The binder covers a mixed surface on its target, a GCN5-related N-acetyltransferase: a largely nonpolar helix face, an arginine-rich loop, and a neighboring cleft lined by strands and helices.

Target sequence: MFTCKTTNMHEDFCALTHALDLELNRRYGKEQALYDKHNVLDPIETALIGYEDNLPVACGCFKKIDDTTVEIKRMFVQPNYRRRGLSSRLLLELHAWAEECGFLYAQLETGKGQPEAIALYTKMGYAVIPNYAPYVGMENSVCMRKVLRS

Starting sequence of the 77-residue minibinder: SSELEAAFEEFLRKLRYIMDNFDPDDEEQAEAREEAVEALKAAYERVMELDPNHSEALFGYAYILAKYDYVDAVINR

The binder's third helix lies against target Pro115, Ile118 and Ala119, and its tail runs past target Arg83 into the cleft. All structures here are predicted, and every change in binding is a computed judgment of the interface, not a measurement. Each round makes one or more swaps in the parent sequence, the best design so far.

## Round 1: Position 58

Leu58→Phe sends computed binding far down. Leucine sits against target Lys112, Pro115 and Ile118, whereas the variant cannot be placed reliably on the target. A rigid aromatic ring may be too bulky for this spot on the helix.

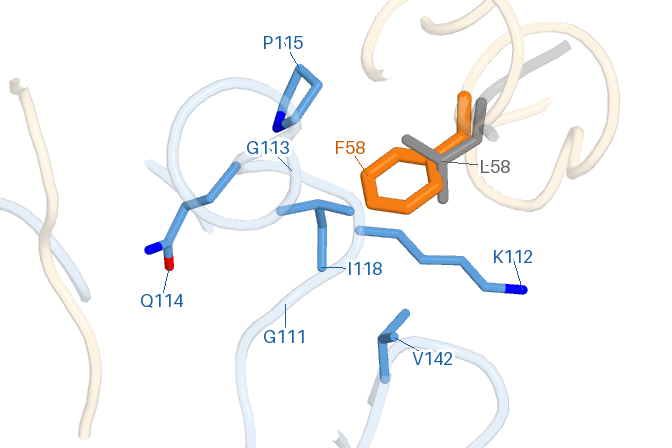
Leu58→Phe near target Lys112, Pro115 and Ile118, with the old side chain gray, the new one orange and target residues blue. Dashes in these pictures mark polar contacts in a single prediction; only those that persist from model to model count as bonds in the text.

## Round 2: Positions 75 and 76

With Ile75→Tyr/Asn76→Gln, computed binding holds about level, and the parent sequence stays. Tyrosine gives up packing against target Leu20 and Leu24 but hydrogen-bonds to target Arg27 and Arg82. Glutamine keeps asparagine's bonds to target Met75 and Tyr121 and also reaches the backbone of target Ile72. The tail's polar gains may offset its nonpolar losses.

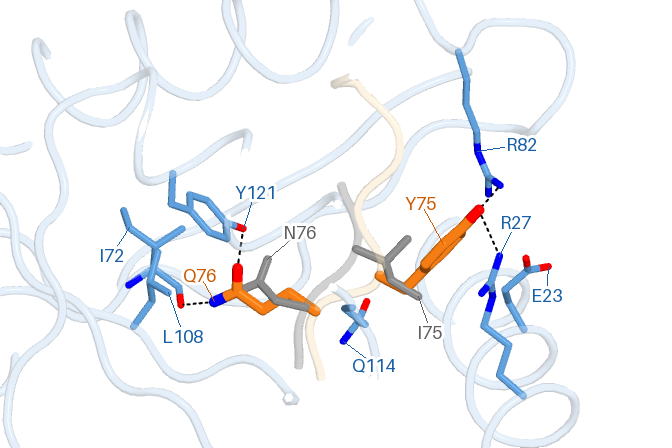
Ile75→Tyr/Asn76→Gln among target Arg27, Ile72, Arg82 and Tyr121.

## Round 3: Positions 65 and 76

Computed binding drops steeply with Leu65→Met/Asn76→Ile. In the parent sequence, Leu65 rests on target Pro115 and Glu116, and Asn76 bonds to target Tyr121. Isoleucine's side chain cannot hydrogen-bond, a plausible cost, but paired swaps and an uncertain structure leave the cause open.

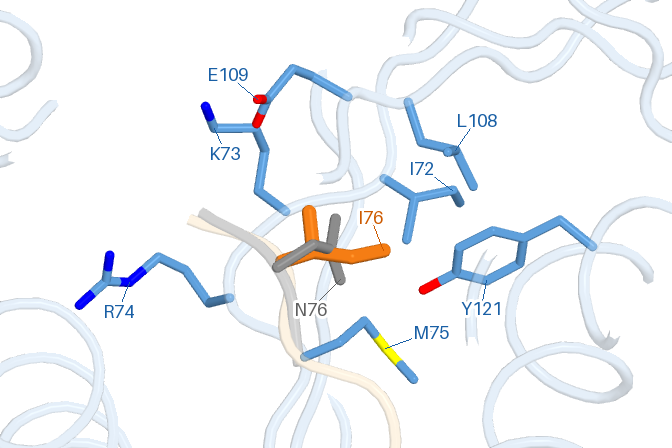
Asn76→Ile beside target Arg74, Met75 and Tyr121.

## Round 4: Positions 65 and 75

Leu65→Val/Ile75→Gln takes computed binding a long way down, and no dependable complex emerges. Valine shortens the helix's reach toward target Pro115, while glutamine puts a polar amide where isoleucine meets target Leu20, Leu24 and Phe76. Either could weaken the packing.

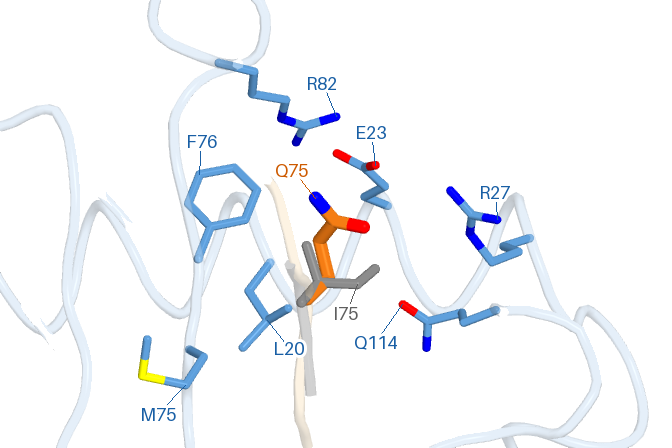
Ile75→Gln with target Leu20, Arg27 and Phe76.

## Round 5: Positions 55 and 70

Ser55→Asp/Tyr70→Trp moves computed binding up, and both swaps enter the parent sequence. On the helix, a hydrogen bond to target Lys112 becomes a salt bridge. In the tail, tryptophan loses tyrosine's bonds to target Arg83 and Gly85 and only grazes the surface. The charge pair looks like the source of the gain, though neither swap is tested alone.

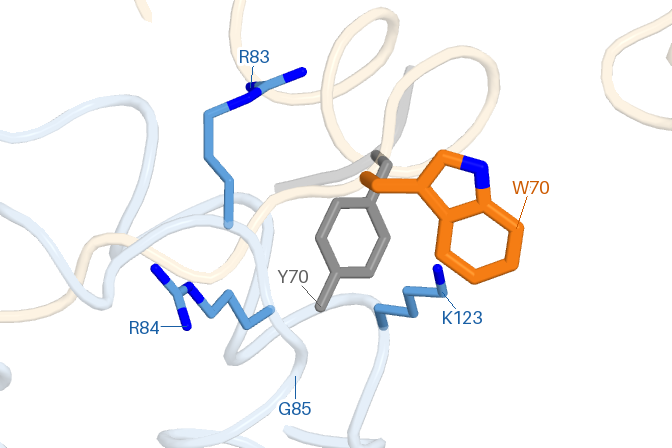
Tyr70→Trp near target Arg83, Gly85 and Lys123.

## Round 6: Positions 58 and 74

After Leu58→Gly/Val74→Glu, computed binding falls sharply, with no trustworthy placement of the binder. Glycine removes the side chain covering target Pro115 and Ile118 and tends to loosen helices. Glutamate brings a charge to where valine meets target Ala117, Leu120 and Tyr121, probably a poor setting for it.

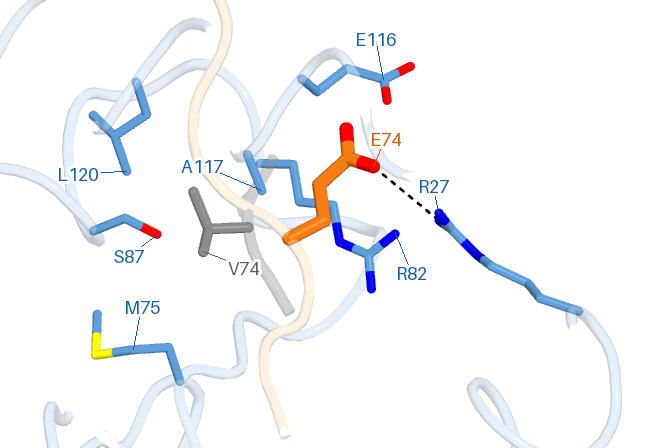
Val74→Glu near target Ser87, Ala117 and Leu120.

## Round 7: Positions 65 and 72

Computed binding goes far down with Leu65→Val/Asp72→Leu. Asp72 hydrogen-bonds to the target backbone from Gly85 through Ser88, a role that suits a carboxylate and that leucine's side chain cannot fill. The variant's structure is too uncertain to read, and trimming Leu65 may also contribute.

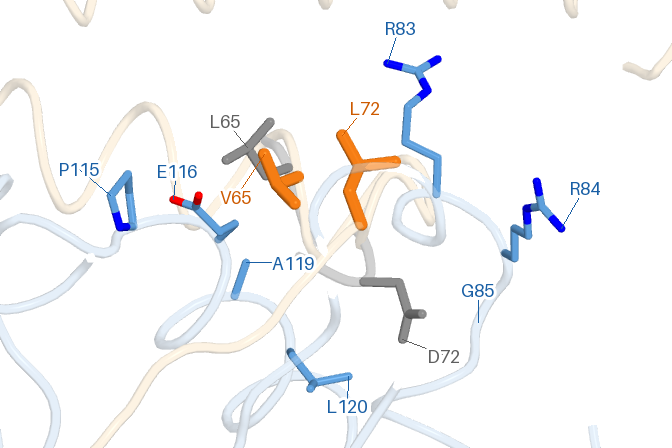
Leu65→Val/Asp72→Leu with target Arg83, Gly85, Pro115 and Glu116.

## Round 8: Positions 59 and 75

Phe59→Val/Ile75→Val lowers computed binding greatly. Phe59 lies against target Ile118 and Val142, but valine there finds no lasting partner. Val75 still meets target Leu20 and Leu24 while losing target Arg27 and Phe76. Both smaller side chains seem to leave useful space unfilled.

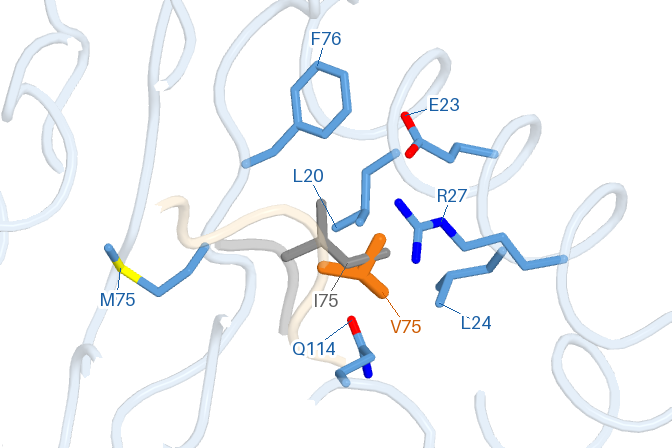
Ile75→Val among target Leu20, Leu24, Arg27 and Phe76.

## Round 9: Positions 58 and 75

For Leu58→Tyr/Ile75→Leu, computed binding is down heavily, and the binder's position is unresolved. A ring replacing the leucine beside target Pro115 echoes round 1 and could be enough to explain this. The effect of altered branching at binder position 75 cannot be separated out.

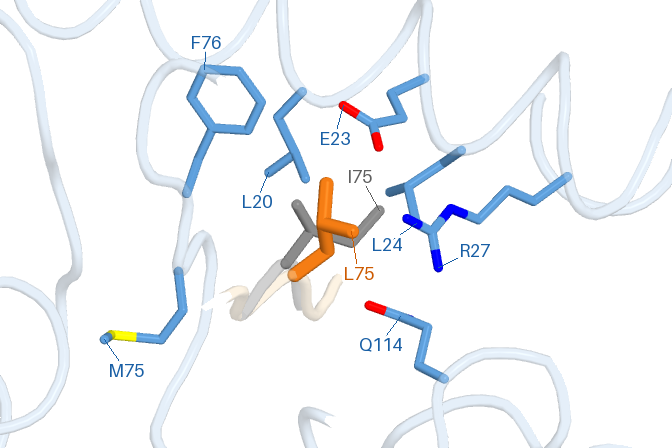
Ile75→Leu beside target Leu20, Leu24 and Phe76.

## Round 10: Positions 62 and 73

Computed binding goes up with Ala62→Val/Ala73→Val, which becomes the parent sequence. Val62 keeps alanine's contacts with target Ile118 and Ala119 and extends to target Pro115. Val73 leans on target Arg82, as alanine does. Fuller packing under the helix is a reasonable explanation, although the tail swap may share the credit.

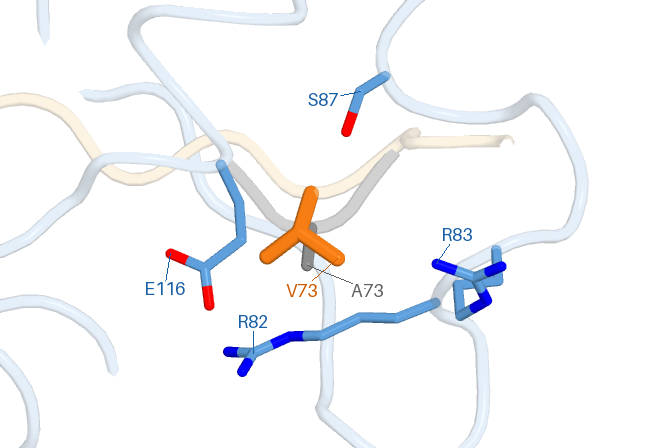
Ala73→Val near target Arg82, Arg83 and Ser87.

## Round 11: Positions 65 and 77

Leu65→Arg/Arg77→Val pushes computed binding far down. Position 65 trades packing against target Pro115, Glu116 and Ala119 for a positive charge near target Arg83, which likely repels it. At the tail's tip, valine keeps a backbone bond to target Arg74 but loses the salt bridge to target Glu109 and the contacts with target Gln32 and Tyr35.

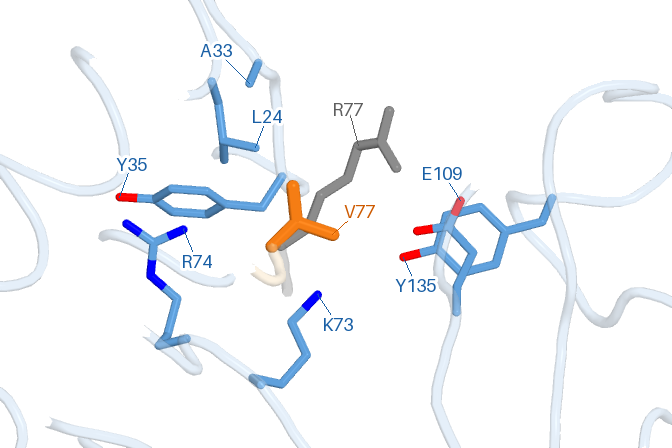
Arg77→Val with target Tyr35, Arg74 and Glu109.

## Round 12: Positions 58 and 59

A large fall in computed binding follows Leu58→Tyr/Phe59→Val. Tyrosine merely brushes the patch that leucine covers, and valine loses phenylalanine's hold on target Val128 and Val142. The salt bridge from Asp55 to target Lys112 also disappears, suggesting that this end of the helix sits less snugly.

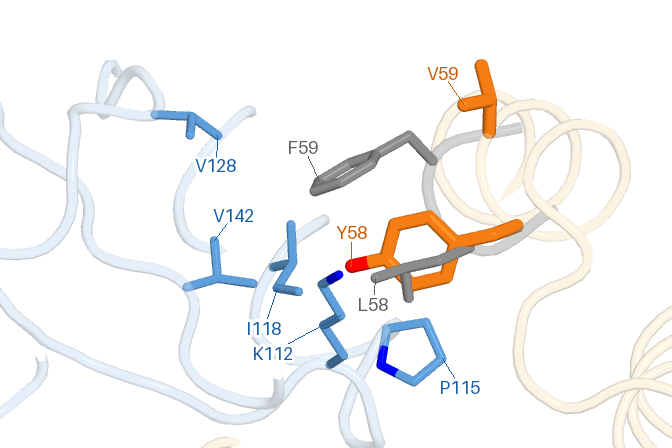
Leu58→Tyr/Phe59→Val near target Lys112, Pro115, Val128 and Val142.

## Round 13: Position 66

Ala66→Ile leaves computed binding essentially unchanged and is not carried forward. Isoleucine reaches beyond target Ala119 to target Thr122 and Lys123. Meanwhile, binder Asp69 switches its salt bridge from target Arg83 to Lys123, and binder Trp70 loses its backbone bond to that arginine. The gains and losses may cancel.

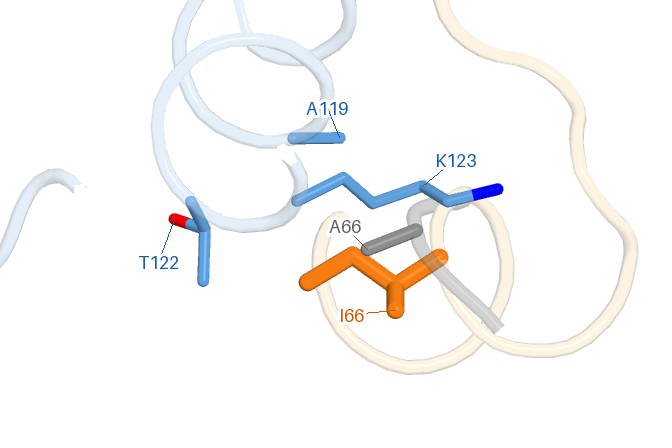
Ala66→Ile against target Ala119, Thr122 and Lys123.

## Round 14: Position 62

With Val62→Ile, computed binding goes down. Isoleucine touches the same residues as valine, yet binder Leu58 loses target Pro115 and Ile118, and binder Phe59 loses target Val128. The extra carbon may prop the helix away from the surface.

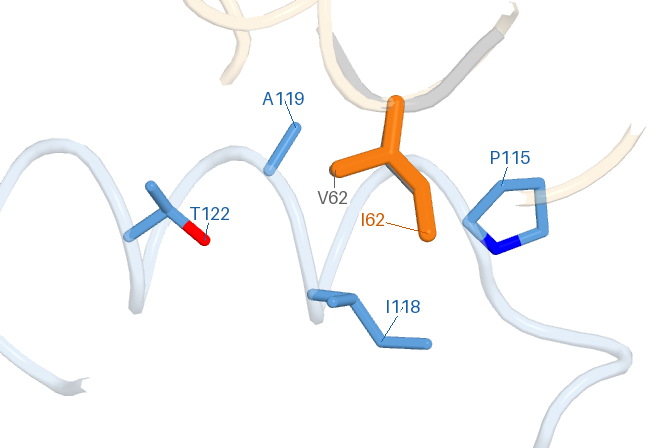
Val62→Ile facing target Pro115, Ile118 and Ala119.

## Round 15: Positions 55 and 65

Asp55→Glu/Leu65→Glu drives computed binding steeply down, leaving no reliable structure to inspect. Glu55 lengthens the side chain that pairs with target Lys112 but preserves its charge. Glu65 seems the likelier problem, since it replaces nonpolar packing with a negative charge beside target Glu116.

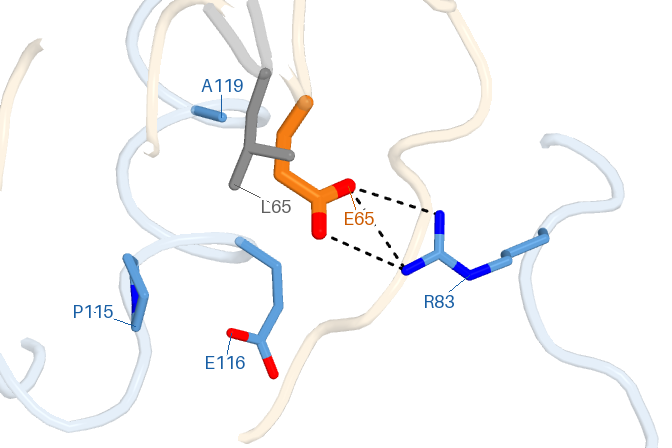
Leu65→Glu near target Pro115, Glu116 and Ala119.

## Round 16: Position 69

Asp69→Ala brings computed binding up and joins the parent sequence. The salt bridge to target Arg83 gives way to a hydrogen bond from alanine's backbone to target Lys123. Further along, binder Asp72 bonds to the backbone of target Arg83, and binder Val73 gains target Ser87 and Ala117, although the helix loses some packing. The benefit may come from letting the tail settle differently.

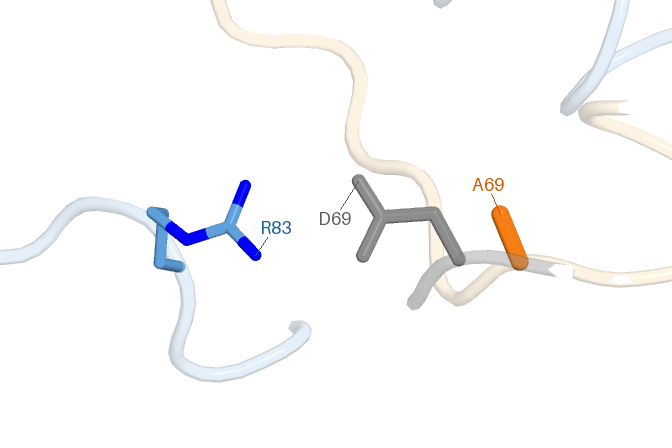
Asp69→Ala beside target Arg83.

## What the predictions favor

The best design overall carries Ser55→Asp/Ala62→Val/Asp69→Ala/Tyr70→Trp/Ala73→Val. Its computed binding is far above that of the start, and its interface is confidently predicted.

Final sequence: SSELEAAFEEFLRKLRYIMDNFDPDDEEQAEAREEAVEALKAAYERVMELDPNHDEALFGYVYILAKYAWVDVVINR

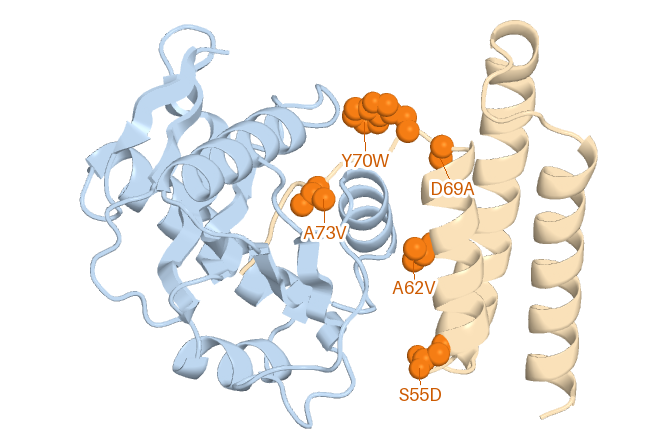
The whole final complex, with the target pale blue, the binder pale orange and side chains that differ from the start as orange spheres.

On the binder's helix, the predictions favor medium-sized aliphatic side chains around target Pro115: leucine at 58 and 65, and valine at 62. Aspartate at 55 complements target Lys112, and position 66 accepts alanine or isoleucine. Phe59 is the cautious choice, though it has no steady contact in the final model and is only ever swapped alongside another residue.

In the tail, they favor alanine over aspartate at 69, a hydrogen-bonding aspartate at 72, and valines at 73 and 74. The cleft suits isoleucine at 75 and an amide at 76, with the Tyr75/Gln76 pair a comparable alternative, followed by arginine at 77 to meet target Glu109.

The clearest things to avoid are an aromatic ring at 58 and the extra bulk of isoleucine at 62. Paired swaps also argue, less directly, against charges at 65 or 74, smaller side chains at 58, 59, 65 or 75, and nonpolar replacements at 72, 76 or 77.